# Sidechain by sidechain: a nanobody against VapC9

An arginine sat in a loop, directly after another arginine and just ahead of a leucine-rich helix. It marked a site where charged and oily surfaces met on the target, an archaeal VapC9 PIN-like domain-containing protein.

Target sequence: MDLIIDACGWTAAVDASVNLDHALLPLVGRPTWLVPEGVREELSAIDLQRRGLLLALLDQRATVVEAPEAGLHPDDHIVDLAVQRRAATLTVDRGLKGRLIQAGCPVIEVVDGHRLRRIDP

Starting nanobody (VHH) sequence: QVQLQQSGGGLVQAGGSLRLSCAASGRTSSIKITGWFRQAPGKEREFVGGILLSYNFTTYADSVRGRFTISRDDAKATVYLQMNSLKPEDTAVYYCATASSVLSLDDEKDYDIWGQGTQVTVSS

Backbone model:
Amino acid sequence: MDLIIDACGWTAAVDASVNLDHALLPLVGRPTWLVPEGVREELSAIDLQRRGLLLALLDQRATVVEAPEAGLHPDDHIVDLAVQRRAATLTVDRGLKGRLIQAGCPVIEVVDGHRLRRIDP
Amino acid sequence: QVQLQQSGGGLVQAGGSLRLSCAASGRTSSIKITGWFRQAPGKEREFVGGILLSYNFTTYADSVRGRFTISRDDAKATVYLQMNSLKPEDTAVYYCATASSVLSLDDEKDYDIWGQGTQVTVSS
Repeated sequence: MDLIIDACGWTAAVDASVNLDHALLPLVGRPTWLVPEGVREELSAIDLQRRGLLLALLDQRATVVEAPEAGLHPDDHIVDLAVQRRAATLTVDRGLKGRLIQAGCPVIEVVDGHRLRRIDP
Repeated sequence: QVQLQQSGGGLVQAGGSLRLSCAASGRTSSIKITGWFRQAPGKEREFVGGILLSYNFTTYADSVRGRFTISRDDAKATVYLQMNSLKPEDTAVYYCATASSVLSLDDEKDYDIWGQGTQVTVSS
């Protein structure tokens, strides 16, 4: 199963020091990590505070997915990609979680500051 | 609480090698990052290199990249700084530091607990 990376989900995972490869294995197996280009752009703004740490870690593992059209909101791209790929999404954004579950897509979130949880439709 | 004990410094000729150790005790599971800093006489303390432990991700100051390597032994809660091809300008007191939060690796203000310092002297 593919995994889509949202900016807030990635930040939460790094903050919690979750070993994603290990923690993801029982939830989604060994996914291909996909990051929408708008999400990567959003992370670059946040990453100024961290001097490039978030992007450096992400770029080791994830494939950037181009937006299908200019100006598409990253959340809209995430939902479209999740449905198209039947993918899970790493996020802690309450609104986006609701949209993904409504669309029939599972969500992976960081909980208790140190572990992952899968939420199924 | 975390405490850090440093070892491994000393005097070495230019071109030589040393390995510094930073052994942690106490609540070592709370440690998220470990950084190495150094302070030469009359200069401000500067970043040398750091590691984000959960990701085994390392980064280094440009002045030491390719010559210094960070490694770890989790069983001993110890992080090492292997220093190769040493130069007289590497002469400094070396400090290890740790943090329980992840903001950056290269800003000394992001580190909570500091080791006592280890003198490294490189003769020409």

All structures and binding effects here were predicted from computer-built interfaces, not measured. A script chose the replacements, making each variant from the best design so far, the incumbent. Numbering runs sequentially along each chain rather than following an antibody scheme.

## Val102Gln and Ser104Glu

I'd call Val102Gln with Ser104Glu a loser for predicted binding. Both put longer, polar side chains into CDR3, the nanobody's third binding loop. Neither the start nor this variant could be placed reliably on the target, so contacts offered no explanation. The start remained the incumbent.

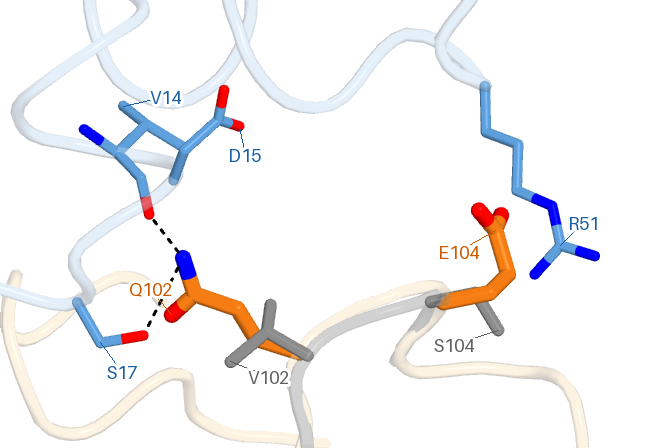
Val102Gln and Ser104Glu, with the old binder laid onto the new pose, showing old side chains in gray, new ones in orange and target Val14, Asp15, Ser17 and Arg51 in blue. Only one of the repeated predictions is pictured each time, with dashes for its possible hydrogen bonds; the description keeps to bonds found in a majority of the models.

## Ala99Ser and Asp107Gln

The Ala99Ser and Asp107Gln variant was a keeper, predicted to bind better. A defined pose emerged, in which CDR3's Gln107 lay against target Arg51 while Ser99 had no consistent partner on the target. The gain could not be assigned to either alone, and both were carried forward.

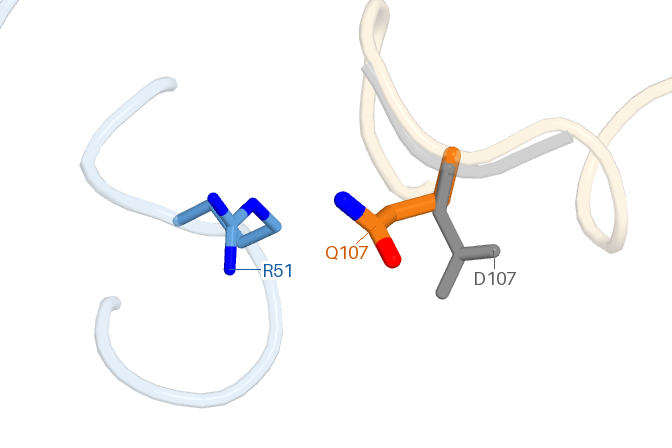
Asp107Gln beside target Arg51.

## Phe57Met and Asp106Trp

For Phe57Met with Asp106Trp, predicted binding pointed steeply downward. In the incumbent, CDR2's Phe57 rested on a target helix at Leu53, Ala56, Leu57 and Gln60, and CDR3's Asp106 formed a salt bridge with target Arg51. The variant had no dependable pose and was discarded. Losing the aromatic ring, the charge pair or both may have been responsible.

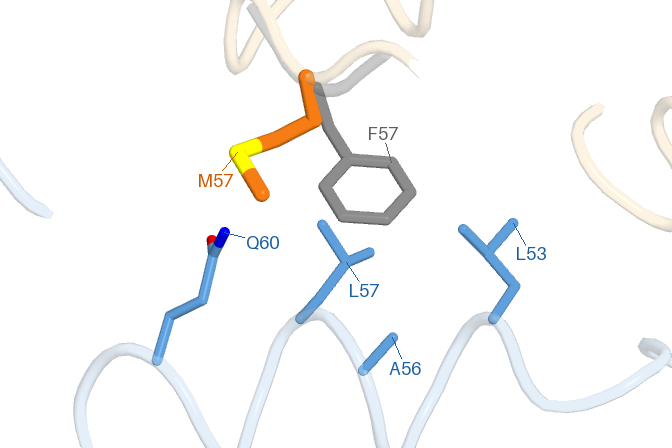
Phe57Met laid onto the earlier pose, with target Leu53, Ala56, Leu57 and Gln60.

## Ser54Gln

I'd count Ser54Gln a loser for modelled binding. The small CDR2 serine had nestled against Ser17 in a target loop, and with glutamine the docking became uncertain. There was probably too little room for the longer side chain, and serine stayed.

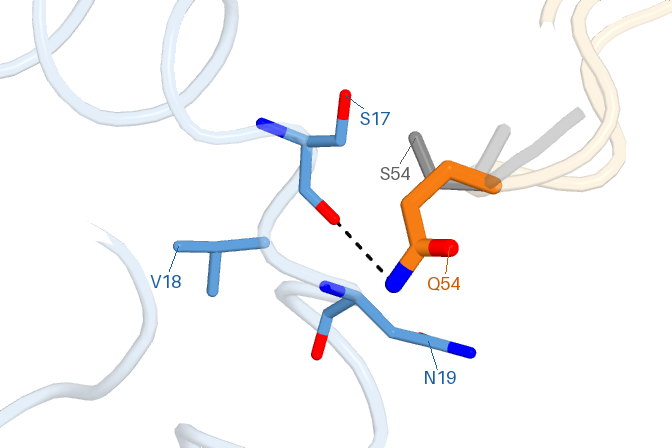
Ser54Gln near target Ser17, Val18 and Asn19.

## Leu52Ile and Phe57Ser

The Leu52Ile and Phe57Ser variant was one to drop, predicted to bind far worse. Both original CDR2 residues had touched target Leu57, and the variant found no clear placement. Serine removed a broad hydrophobic surface, while isoleucine moved a branch closer to the backbone. Either could have spoiled the fit against the helix.

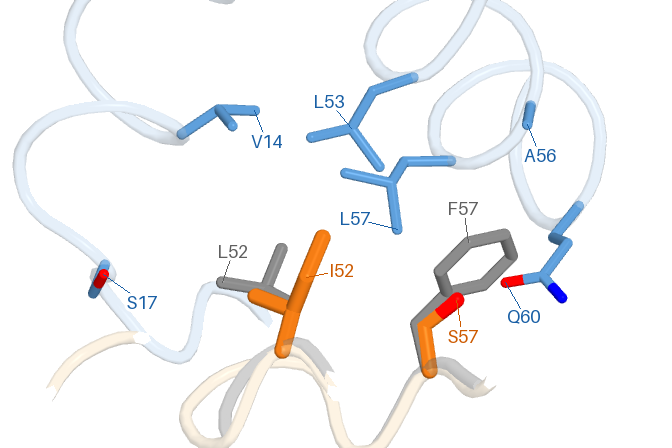
Leu52Ile and Phe57Ser laid onto the earlier pose, with target residues including Leu53, Ala56, Leu57 and Gln60.

## Lys32Phe and Phe57Ser

With Lys32Phe and Phe57Ser, the direction of computed binding was sharply downward. CDR1's Lys32 had hydrogen-bonded to the backbone of target Asp15 and touched target Ser17. The variant gave up that side-chain donor along with the ring at binder position 57, so the two effects could not be separated. Its pose was unresolved, and the incumbent stood.

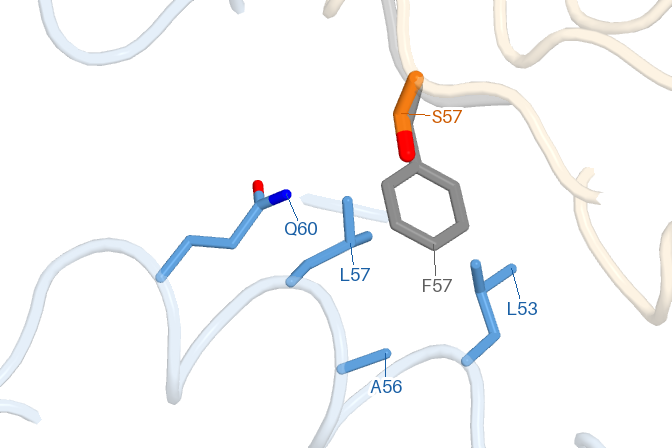
Phe57Ser laid onto the earlier pose, facing target Leu53, Ala56, Leu57 and Gln60.

## Gln107Glu

I'd call Gln107Glu neutral for predicted binding. Glutamate kept glutamine's contact with target Arg51 and added a salt bridge. Perhaps that bought little because binder Asp106 already paired with the same arginine, or because pulling water off a charge has its own cost. Gln107 stayed.

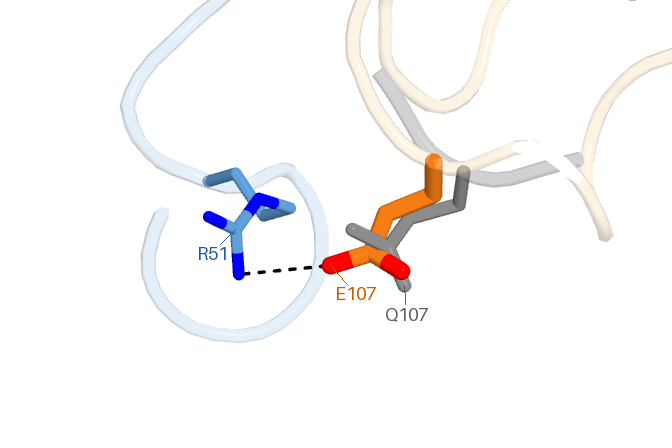
Gln107Glu next to target Arg51.

## Tyr55Phe

The Tyr55Phe variant was a keeper, expected to bind better. The CDR2 tyrosine had touched target Val14, Ser17 and Leu57 and hydrogen-bonded to the backbone of Val18. Phenylalanine instead lay among target Trp10, Ala13, Val14, Leu20, Leu57 and Arg61, with a backbone hydrogen bond to Arg61.

Removing the hydroxyl apparently let the ring settle into a largely hydrophobic pocket, which may have outweighed the old hydrogen bond. This variant became the incumbent.

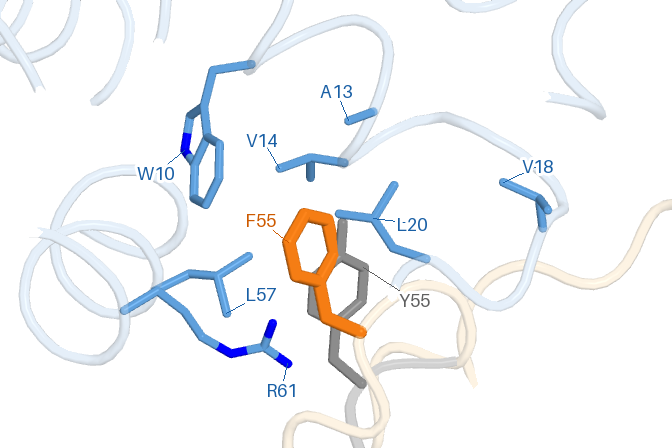
Tyr55Phe among target Trp10, Ala13, Val14, Val18, Leu20, Leu57 and Arg61.

## Phe57Met and Val102Asn

Phe57Met with Val102Asn sent predicted binding far downward. Binder Phe57 had covered the target helix, and Val102 had made a backbone hydrogen bond to target Arg50. The variant lacked a trustworthy pose and was set aside. Flexible methionine may have been a poor substitute for a flat ring, though the polar asparagine could also have contributed.

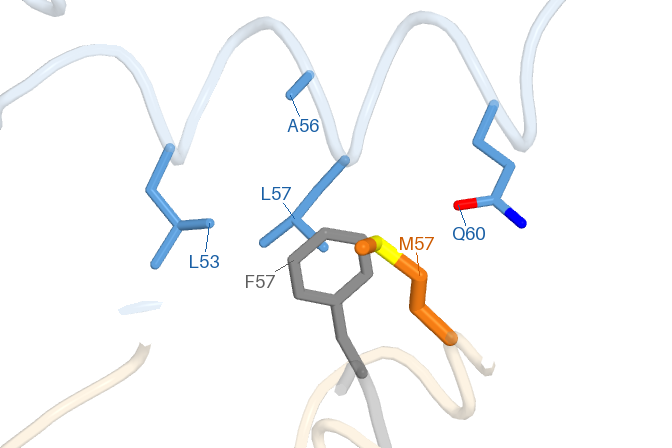
Phe57Met with target Leu53, Ala56, Leu57 and Gln60.

## Val102Tyr

I'd call Val102Tyr a heavy loser for predicted binding. Valine's hydrogen bond to target Arg50 used the backbone, which tyrosine also has, yet the complex was no longer well defined. The large ring may have crowded the interface or reshaped CDR3. Valine was retained.

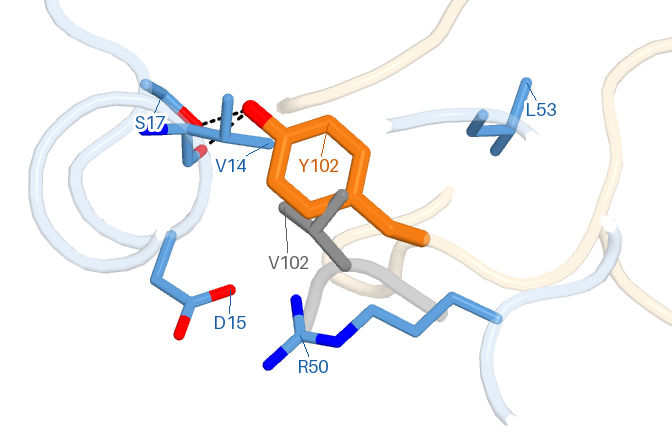
Val102Tyr near target Val14, Asp15, Ser17, Arg50 and Leu53.

## Lys32Asn

The Lys32Asn variant was one to keep, with better modelled binding. In this incumbent, the lysine only grazed target Asp15, Ala16 and Ser17. Asparagine sat against Ser17, although binder Phe55 lost its contact with target Trp10. A short, neutral amide plausibly suited this spot better than a long, loosely engaged charge. Asn32 was carried forward.

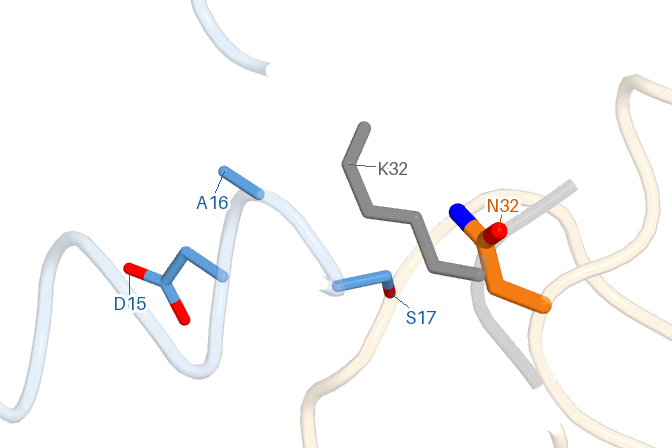
Lys32Asn beside target Asp15, Ala16 and Ser17.

## Phe57Val

For Phe57Val, the direction of predicted binding was steeply downward. Here the position was changed alone, and trading away the ring that spanned target Leu53, Ala56, Leu57 and Gln60 was enough to unsettle the pose. Valine is hydrophobic too, so the patch seemed to need size and shape as well as greasiness. Phenylalanine stayed.

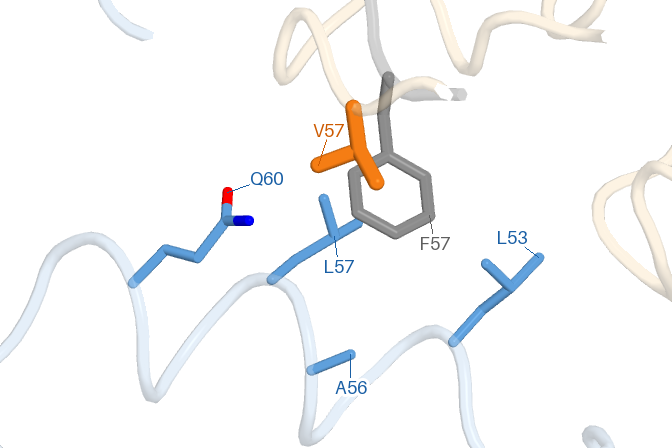
Phe57Val opposite target Leu53, Ala56, Leu57 and Gln60.

## Asp110Tyr

I'd rate Asp110Tyr a loser by a wide margin for computed binding. This CDR3 aspartate had no persistent contact with the target, yet the variant could not be docked with any certainty and was rejected. The contacts did not explain this, though aspartate may have helped hold the loop's shape.

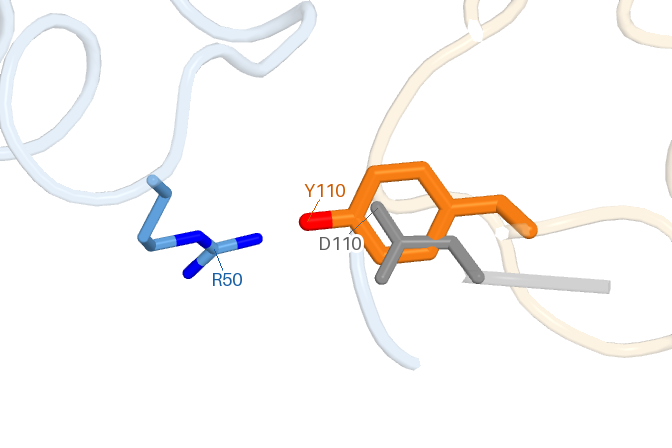
Asp110Tyr shown with target Arg50.

## Asn32Thr and Ser104Glu

The Asn32Thr and Ser104Glu variant was a drop, predicted to bind far worse. Binder Asn32 had met target Ser17, and binder Ser104 had met target Arg51. Glutamate beside arginine might look attractive, but no convincing pose formed. Both variants containing Ser104Glu had lost, hinting at limited room, although each carried a second replacement.

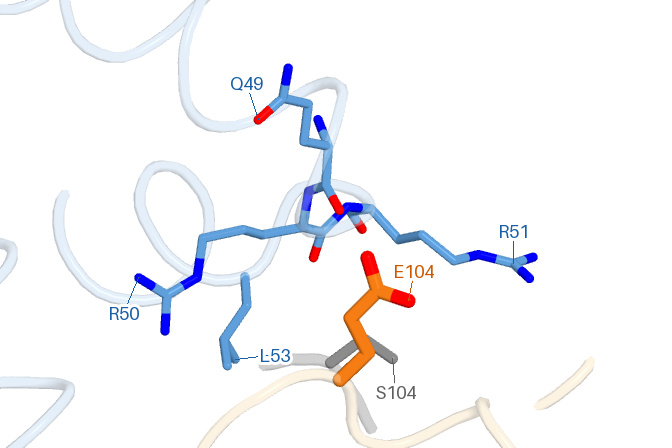
Ser104Glu near target Gln49, Arg50, Arg51 and Leu53.

## Leu105Tyr

Leu105Tyr took expected binding sharply downward. The CDR3 leucine had made a hydrophobic contact with target Leu53, whereas the tyrosine variant had no settled position. A bigger, stiffer side chain with a polar tip probably fitted poorly there. The incumbent held.

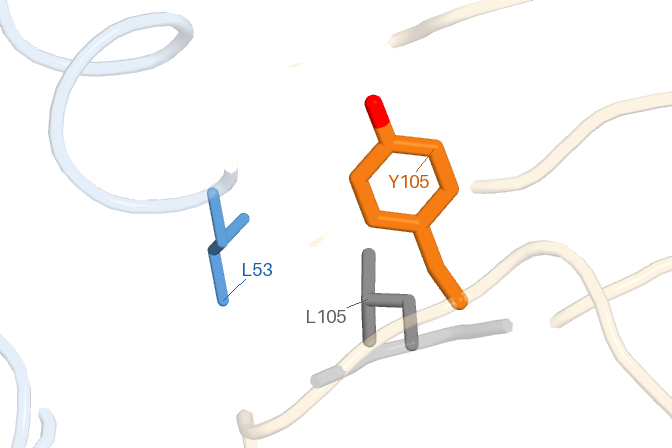
Leu105Tyr beside target Leu53.

## Ser54Ala and Leu103Gly

I'd call Ser54Ala with Leu103Gly a winner for predicted binding. Alanine stayed against target Ser17 but gave up serine's hydrogen bond to that residue's backbone. In CDR3, Leu103 had leaned on target Arg50, while glycine only brushed Arg50 and Leu53. Binder Val102 also lost its backbone hydrogen bond to Arg50.

These losses did not explain the gain. Glycine may have let the loop relax, but neither replacement was tested alone. Both were kept.

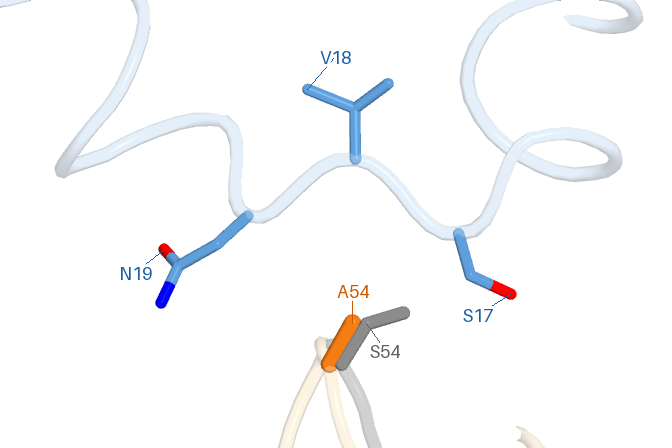
Ser54Ala near target Ser17, Val18 and Asn19.

## The resulting design

That variant was the best overall, with a confidently modelled interface and far better predicted binding than the start. It carried Lys32Asn, Ser54Ala, Tyr55Phe, Ala99Ser, Leu103Gly and Asp107Gln.

Final sequence: QVQLQQSGGGLVQAGGSLRLSCAASGRTSSINITGWFRQAPGKEREFVGGILLAFNFTTYADSVRGRFTISRDDAKATVYLQMNSLKPEDTAVYYCATSSSVGSLDQEKDYDIWGQGTQVTVSS

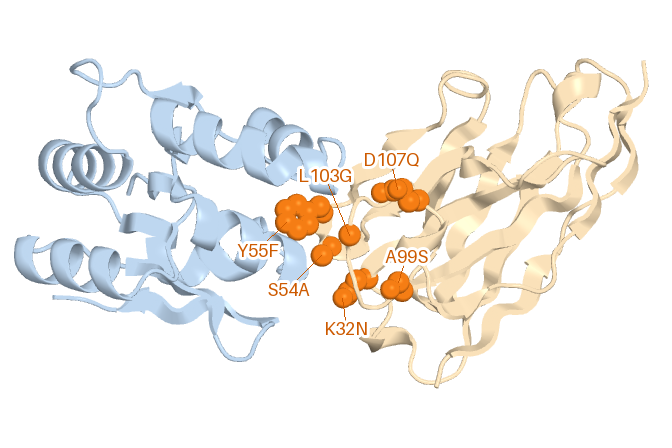
The whole final complex, with the target pale blue, the binder pale orange and side chains that differ from the start as orange spheres.

## What this target wanted

The predictions favored a hydrophobic center supplied by CDR2. In the final model, binder Phe55 lay among target Trp10, Val14, Leu20, Leu57 and Arg61, while binder Phe57 covered target Leu53, Ala56, Leu57 and Gln60, with binder Leu52 alongside. Single replacements favored phenylalanine over tyrosine at 55 and, strongly, over valine at 57.

Around target Ser17, they favored compact, neutral binder side chains, namely Asn32 and a small residue at 54. CDR3 met target Arg51 with Ser104, an acidic Asp106 and either glutamine or glutamate at 107. Binder Leu105 paired with target Leu53, and binder Val102 ended up against target Asp15.

The predictions argued against glutamine at binder position 54 and tyrosine at 102, 105 or 110. Glutamate at 104 and tryptophan at 106 were also suspect, though tested only in pairs. Most consistently, they favored leaving Phe57 in place, since every variant without that ring was predicted to bind far worse.